# Editing an antibody against a bacterial helix-turn-helix protein

The target is a bacterial protein containing a helix-turn-helix domain.

Target sequence: MFKGDSLKYIRTLHGMSRKELAEKIKVTEQMIWQYEVKNDMPDMKKVYDLSRILHVRTRFFFNEKTEYFYDKKIIQETIAFRSLNQSTSTKLLNKQHM

The binder is an antibody Fv, with its heavy and light chains each numbered sequentially.

Starting design: VH: EVQLQQSGAELVKAGASVKLSCPASGLSFTGVSMHWVKQRPEQGLEWIGRIFPDSGNTKFDPKFQGKATITADTSSNTAYLQLSSLTSEDTAVYYCARMIMGKMDYWGQGTTLTVSS VL: DIQMTQSSSSFSVSLGDRVTITCKATEDIIKFLAWYQQKPGSAPRLLISGASILQTGVPSRFSGSGSGKDYTLSITSLQTEDVATYYCQQLFSTPYTFGGGTKLEIK

Predicted complex (target, then binder):
């Protein structure tokens, strides 16, 4: 079952608005709200895009034990790097989490 | 027992509209999507689109934009496919199917639509 | 949009044969692929999900494999009840497109 609360949690951990995330995965802000609040499951291509951008394994969105599916240190480094250069870090982390 | 019991066969004149129903029993509309698939006589399967019943959000294959409308009624546990401006190209069997966790595991028996001139 | 191609529209096969049906996607679908069996007058029946996961009640003579863009459905020791049309479908990105189908014919 897709867990919209997990998406909301990790998005807010990154300090992203719904609008910012929507722009990065090329959906509407309303669509992000539907994923998070209504648990509408994104298609798997979108799930992989979210995994890459938010630096979590795809299973993060489907499991209770979310700590097994992301590396907190990498997320912290990505947040710090984003304040200096917002486009580069997502590619590095996707190689590690896929 | 899980069943998708689709509405009966339809014979409809060209230019008209039709609304096909897919009532579900023994399954929840929570956390699922409902999909519609077209199959013309002696042809393959075409994905039309889907709805998330809880949100009402839909997605369509571009080929069916403007032709197809998908709705759901969570109180009656029923999904609907409406087809407008019918032509002979719309003569087909229409299936509904449930998707959960990335698989379409339950299919309705199909509704045959015949469009007469 | 992702297009799915089944290279053969039909096979003439004999009982007991090993049959391999192929399906090719226009982009990597990361094993988000299903195989269906359809007999005349009936809805499609899900045989395999996730490229290789056999569904409950499907005989073990059916198997699926593949990755990336290239996928196969295999039937070992073909039985008469396996005479049907077989479809692949990608479930990676909407629209969730089907292959054109492969019909098995005995004789």
């Amino acid at each position: 079952m897709f867990k919209g609360d997990s998406l909301k949690y990790i998005r807010t951990l990154h300090g992203m608005s719904r609008k910012e995330l929507a722009e990065k995965i090329k959906v509407t802000e309303q669509m992000i709200w539907q994923y998070e609040v209504k648990n509408d499951m994104p298609d798997m291509k979108k799930v992989y895009d979210l995994s890459r951008i938010l630096h979590v394994r795809t299973r993060f969105f489907f499991n209770e034990k979310t700590e097994y599916f992301y590396d907190k240190k990498i997320i912290q480094e990505t947040i710090a790097f984003r304040s200096l250069n917002q486009s580069t870090s997502t590619k590095l982390l996707n190689k590690q989490h896929m | 027992e899980v069943q998708l019991q689709q509405s009966g066969a339809e014979l409809v004149k060209a230019g008209a509209s039709v609304k096909l129903s897919c009532p579900a029993s023994g399954l929840s509309f929570t956390g699922v999507s409902m999909h519609w698939v077209k199959q013309r006589p002696e042809q393959g399967l075409e994905w039309i689109g889907r709805i998330f019943p809880d949100s009402g959000n839909t997605k369509f294959d571009p080929k069916f934009q403007g032709k197809a409308t998908i709705t759901a009624d969570t109180s009656s546990n029923t999904a609907y496919l409406q087809l407008s401006s019918l032509t002979s190209e719309d003569t087909a069997v229409y299936y509904c199917a449930r998707m959960i966790m990335g698989k379409m595991d339950y299919w309705g028996q199909g509704t045959t639509l015949t469009v007469s001139s | 949009d992702i297009q799915m191609t089944q290279s053969s529209s039909s096979f003439s096969v004999s009982l007991g044969d090993r049959v391999t049906i192929t399906c090719k996607a226009t982009e990597d679908i990361i094993k988000f692929l299903a195989w269906y069996q359809q007999k005349p007058g009936s809805a499609p029946r899900l045989l395999i999900s996730g490229a290789s996961i056999l569904q409950t009640g499907v005989p073990s003579r059916f198997s699926g494999s593949g990755s990336g863009k290239d996928y196969t459905l295999s039937i070992t020791s073909l039985q008469t009840e396996d005479v049907a049309t077989y479809y692949c479908q990608q479930l990676f990105s909407t629209p969730y497109t089907f292959g054109g189908g492969t019909k098995l014919e005995i004789k």

The site includes target M31, Q34, K38, M44, K45 and Y48 in helices, and D40, M41 and D43 in a loop. All structures and binding effects here come from computation rather than measurement. Each step makes an edit to the working design, the best so far, and is compared with it.

## The light and heavy loops around the site

Problem: What does S to G at light position 93, in CDR-L3, do?

Solution: Computed binding goes down. Light S93 packs against target K45, whereas the glycine variant has no reliable pose to inspect. Removing the side chain may loosen the loop. The working design keeps serine.

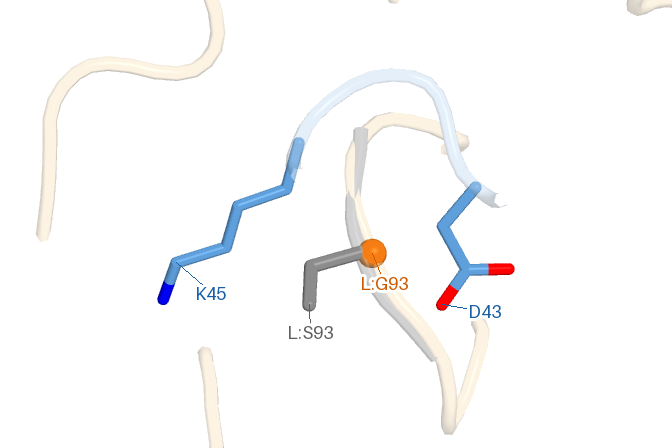
Light S to G at position 93 near target D43 and K45, with the old side chain gray, the new one orange and target residues blue. Here and below, any dashes link polar atoms that lie close in one sampled model; the description keeps to bonds found in a majority of the models.

Problem: How does S to Q at heavy position 55, in CDR-H2, fare?

Solution: It is computed to be strongly unfavorable. Heavy S55 rests against target K38 and hydrogen-bonds to target D40. Glutamine may be too long for that spacing, though its uncertain pose leaves this a guess. Serine stays.

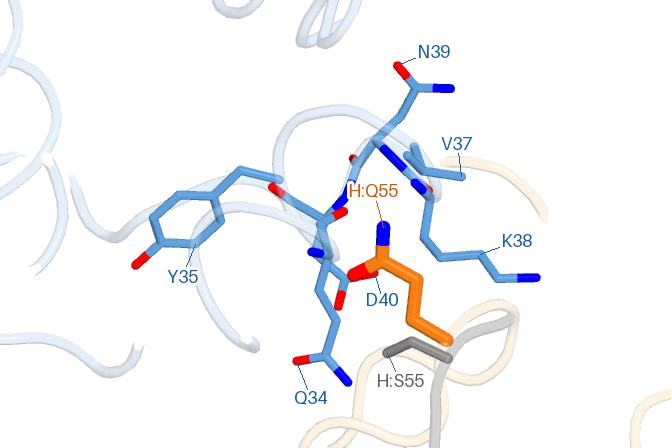
Heavy S to Q at position 55, laid onto the earlier pose, near target residues including K38 and D40.

Problem: What follows from F to E at light position 92, in CDR-L3?

Solution: Computed binding goes down sharply. Light F92 packs against target M44, K45 and Y48, and its backbone hydrogen-bonds to the backbones of M44 and K45. The glutamate variant cannot be placed with confidence. A charge probably suits this largely nonpolar surface poorly, even beside a lysine, and phenylalanine remains.

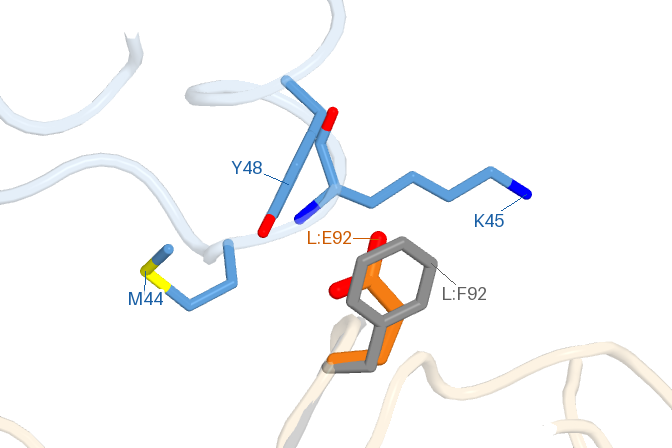
Light F to E at position 92, laid onto the earlier pose, with target M44, K45 and Y48.

Problem: What happens with M to I at heavy position 101, in CDR-H3?

Solution: Computed binding goes up. Heavy M101 only grazes target M1, while isoleucine settles against target M41, M44 and F62. Its compact, branched side chain seems to fit this hydrophobic patch better than flexible methionine. Heavy I101 joins the working design.

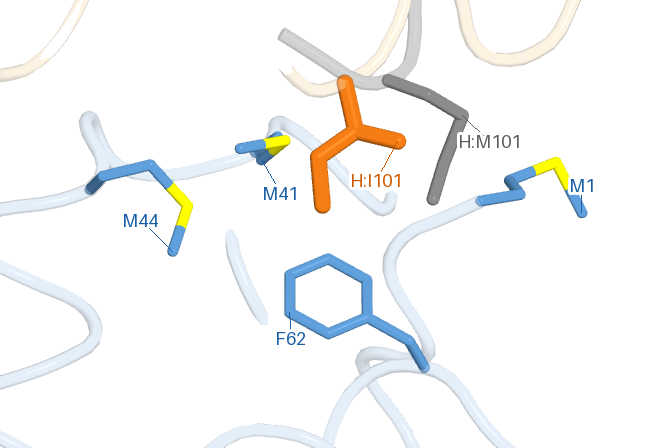
Heavy M to I at position 101, with target M1, M41, M44 and F62.

Problem: What is the effect of D to S at heavy position 54, in CDR-H2?

Solution: The edit is computed to be favorable. Heavy D54 just brushes target K38, and serine makes no lasting contact, so the contacts do not explain the gain. Removing a negative charge from a loop that faces target D40 may help. Heavy S54 is carried forward.

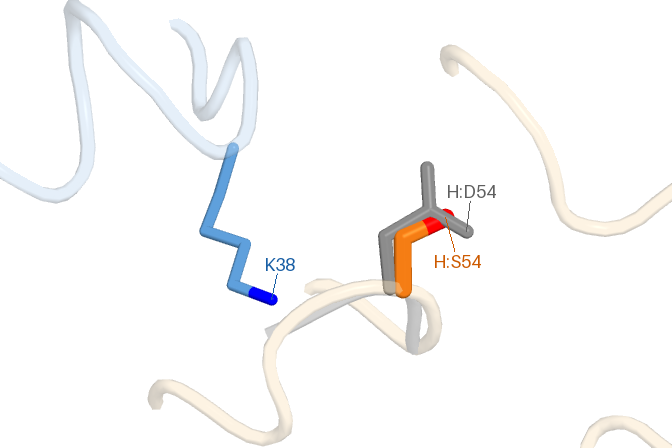
Heavy D to S at position 54, with target K38.

Problem: How does I to L at light position 30, in CDR-L1, compare?

Solution: Computed binding is essentially unchanged. Both side chains lie against target Y48, suggesting that its ring accepts either of these similarly sized hydrocarbons. The working design retains isoleucine.

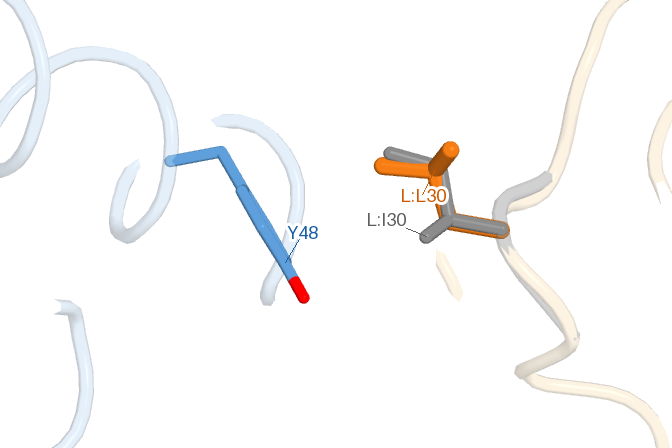
Light I to L at position 30, with target Y48.

Problem: What comes of S to P at light position 93?

Solution: It is computed to be highly unfavorable. Proline packs against target K45 as serine does, but the binder shifts. Light E27 loses its salt bridge to K45, and light F92 leaves target Y48. Proline's constrained backbone may reshape the loop at its neighbors' expense, and serine is kept.

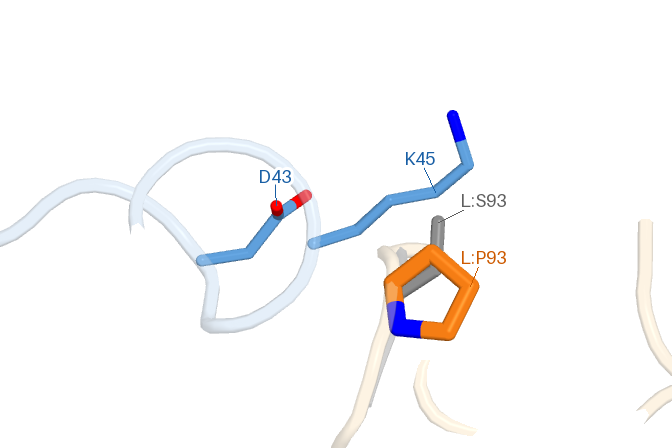
Light S to P at position 93, with the old binder laid onto the new pose, near target D43 and K45.

## CDR-H2 and the light-chain contacts with target K45

Problem: What does F to I at heavy position 52, in CDR-H2, do?

Solution: Computed binding goes down. Heavy F52 lies across target D40 and M41, but isoleucine reaches only D40. Heavy N57 also stops packing against target Q34, so the ring may both cover the target loop and help position its neighbors. The edit is dropped.

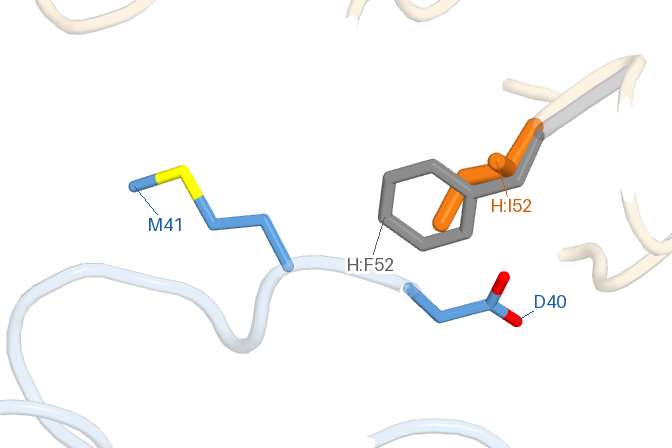
Heavy F to I at position 52, with target D40 and M41.

Problem: How does P fare in place of F at heavy position 52?

Solution: The edit is computed to be unfavorable. Proline loses target M41 and hardly meets D40. Heavy R50 gains a salt bridge to D40, and heavy N57 packs against it and hydrogen-bonds to it. However, heavy S55 loses its hold on target K38 and D40, and N57 its packing against target Q34. The new contacts apparently fall short of replacing the old, so phenylalanine stays.

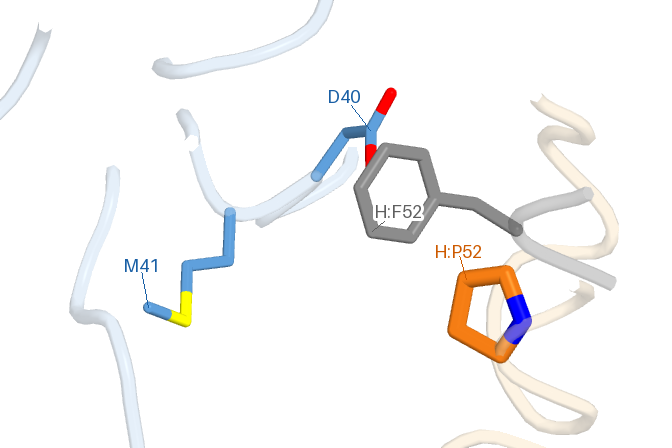
Heavy F to P at position 52, with target D40 and M41.

Problem: What about F to L at heavy position 52?

Solution: Computed binding goes down steeply. Like isoleucine, leucine keeps target D40 but misses M41, and heavy N57 no longer packs against target Q34. Hydrophobicity alone seems insufficient, though the contacts do not show why leucine costs more than isoleucine. The working design is unchanged.

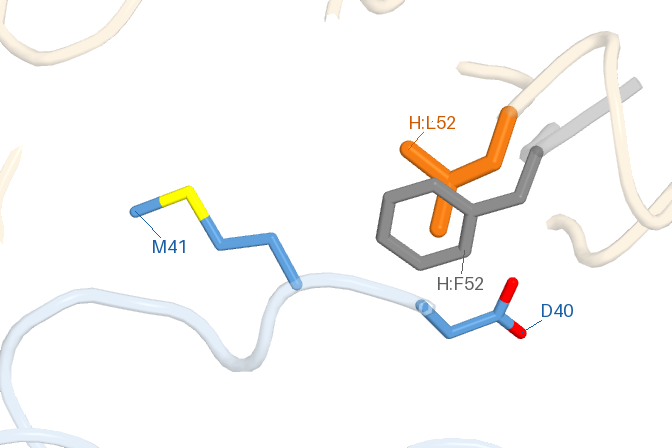
Heavy F to L at position 52, with target D40 and M41.

Problem: What results from E to L at light position 27, in CDR-L1?

Solution: This is computed to be unfavorable. Light E27 forms a salt bridge with target K45, whereas neutral leucine finds no stable partner. The lost charge pairing is the likely cost, and glutamate is retained.

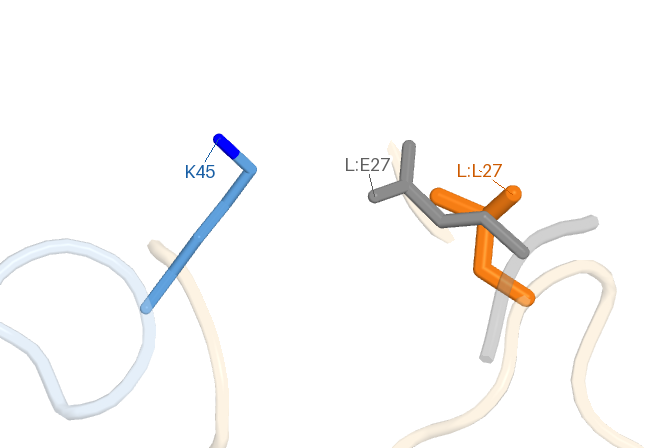
Light E to L at position 27, with target K45.

Problem: How does the design respond to F to R at heavy position 52?

Solution: Computed binding goes down by a wide margin. Arginine still packs against target M41, hydrogen-bonds to its backbone and forms a salt bridge with target D40. Heavy N57 gains packing and a hydrogen bond at D40 but loses its packing against target Q34, and light Y96 stops packing against target D43. The rearrangement, and the cost of stripping water from a charge, may outweigh the new bonds. Phenylalanine remains.

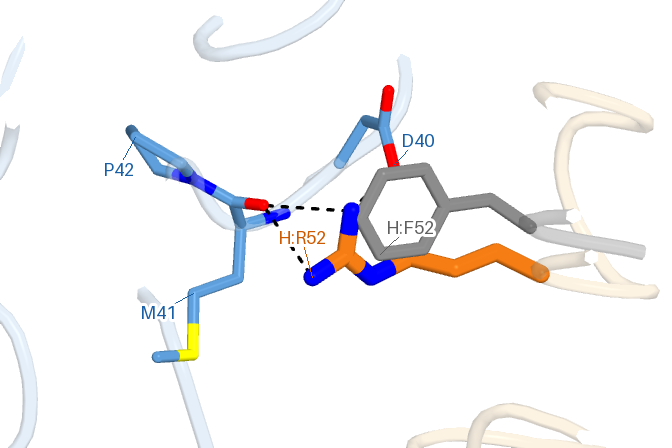
Heavy F to R at position 52, with target D40, M41 and P42.

Problem: What does S to M at light position 93 bring?

Solution: It is computed to be unfavorable. Methionine preserves the packing against target K45, but the salt bridge from light E27 to that lysine disappears. With glycine and proline also faring worse, serine seems to offer a useful balance of small size and ordinary backbone flexibility. It stays.

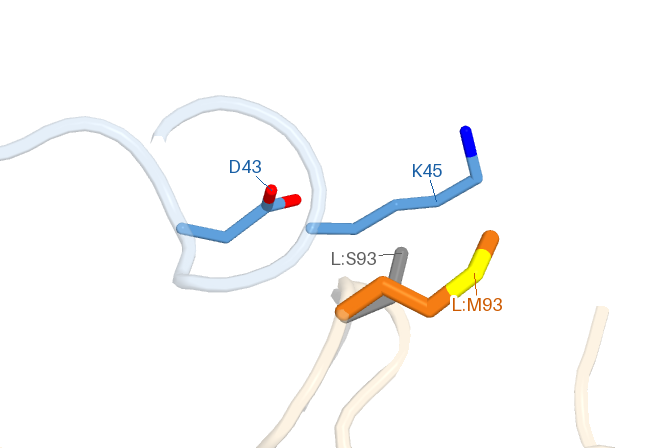
Light S to M at position 93, with target D43 and K45.

Problem: Where does F to G at heavy position 52 lead?

Solution: Computed binding goes down markedly. Glycine gives up target M41 and scarcely reaches D40. Heavy S55 now packs against D40, and heavy N57 hydrogen-bonds to it while losing its packing against target Q34. These adjustments probably cannot make up for the missing ring, and the edit is discarded.

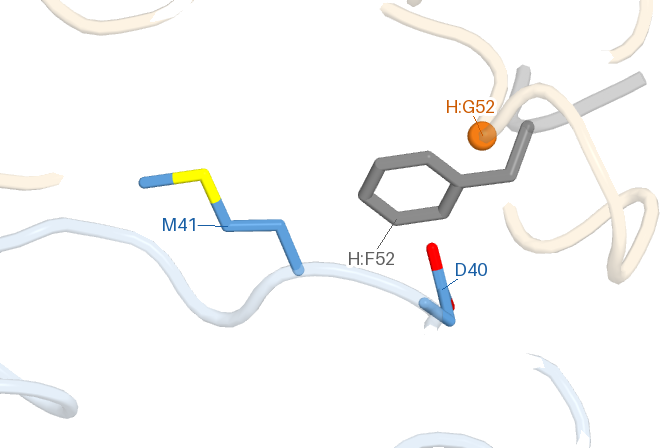
Heavy F to G at position 52, with target D40 and M41.

## CDR-L3 and CDR-H2 along the target loop

Problem: What is the outcome of F to L at light position 92?

Solution: The edit is computed to be very unfavorable. Leucine maintains the backbone hydrogen bonds and packing with target M44 and K45, but does not reach Y48. It probably lacks the broad aromatic face that suits this surface. Phenylalanine is kept.

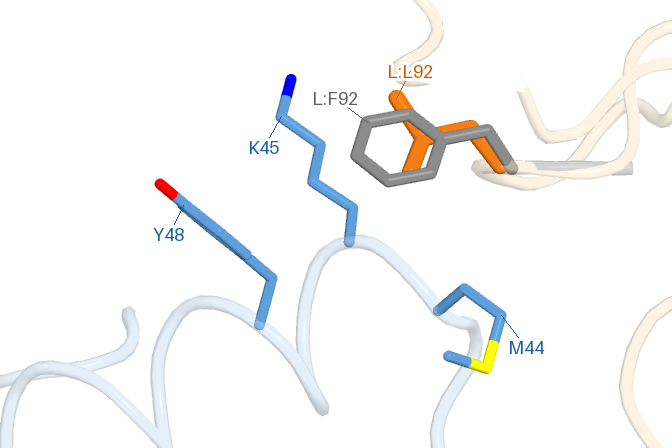
Light F to L at position 92, with target M44, K45 and Y48.

Problem: How does F to M at light position 92 turn out?

Solution: Computed binding goes down a long way. Methionine keeps the backbone bonds and packs against target M44, K45 and Y48, as phenylalanine does. At target D43, light T94 gains packing and light Y96 trades packing for a hydrogen bond. These contacts do not account for the drop, though a rigid ring may fit more snugly than a flexible chain. The working design holds on to light F92.

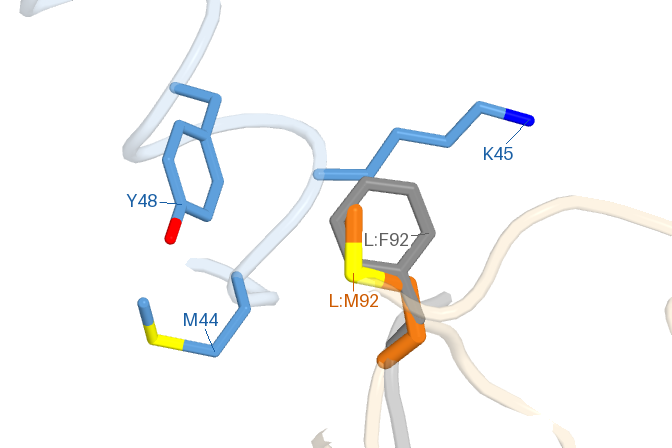
Light F to M at position 92, with target M44, K45 and Y48.

Problem: What happens with T to S at light position 94, in CDR-L3?

Solution: Computed binding goes up. Like threonine, serine hydrogen-bonds to target D43 through both backbone and side chain. Light Y96 now adds a hydrogen bond to D43 while still packing against it. Losing the methyl group may let the hydroxyls gather more comfortably around the carboxylate. Light S94 enters the working design.

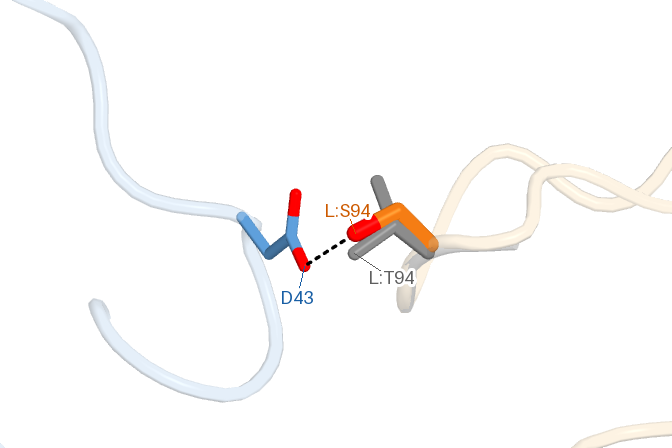
Light T to S at position 94, with target D43.

Problem: What follows from F to K at heavy position 52?

Solution: It is computed to be strongly unfavorable. Lysine replaces the ring's packing with a salt bridge to target D40 and a hydrogen bond to the backbone of target M41. Meanwhile, heavy S55 stops packing against target K38, and heavy N57 against target M31 and Q34. Every replacement tried here costs N57 its Q34 packing, suggesting that the ring organizes CDR-H2. Phenylalanine stays.

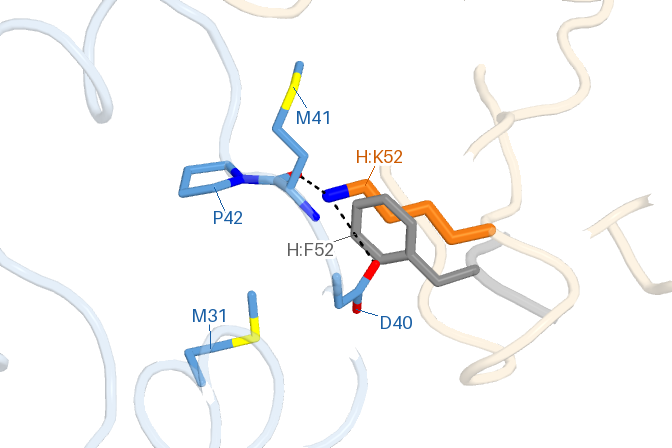
Heavy F to K at position 52, with target M31, D40, M41 and P42.

## The whole interface

The best design overall carries M to I at heavy position 101, D to S at heavy position 54 and T to S at light position 94. Its computed binding is far better than that of the starting design, and its interface is predicted with confidence.

Final design: VH: EVQLQQSGAELVKAGASVKLSCPASGLSFTGVSMHWVKQRPEQGLEWIGRIFPSSGNTKFDPKFQGKATITADTSSNTAYLQLSSLTSEDTAVYYCARMIIGKMDYWGQGTTLTVSS VL: DIQMTQSSSSFSVSLGDRVTITCKATEDIIKFLAWYQQKPGSAPRLLISGASILQTGVPSRFSGSGSGKDYTLSITSLQTEDVATYYCQQLFSSPYTFGGGTKLEIK

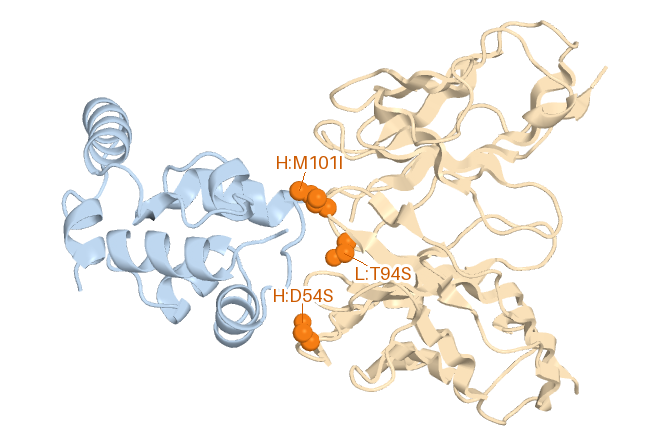
The final complex, with the target pale blue, the binder pale orange and the side chains that differ from the start as orange spheres.

## What this target wants from a binder

The predictions favor phenylalanine at heavy 52, across target D40 and M41, and at light 92, against target M44, K45 and Y48. They favor isoleucine over methionine at heavy 101, filling the patch of target M41, M44 and F62. Light 30 accepts isoleucine or leucine beside target Y48.

Around this packing, they favor well-placed polar groups: light S94 and Y96 at target D43, heavy S55 at target D40, and light E27 opposite target K45. Serine is also preferred at light 93 and, over aspartate, at heavy 54. Heavy N57 and light F32 contribute contacts but are not themselves tested.

The predictions argue against replacing either phenylalanine at heavy 52 or light 92, lengthening heavy S55 to glutamine, removing the charge at light 27, or putting glycine, proline or methionine at light 93. Even a new salt bridge to target D40 comes with weaker computed binding when the surrounding packing is lost.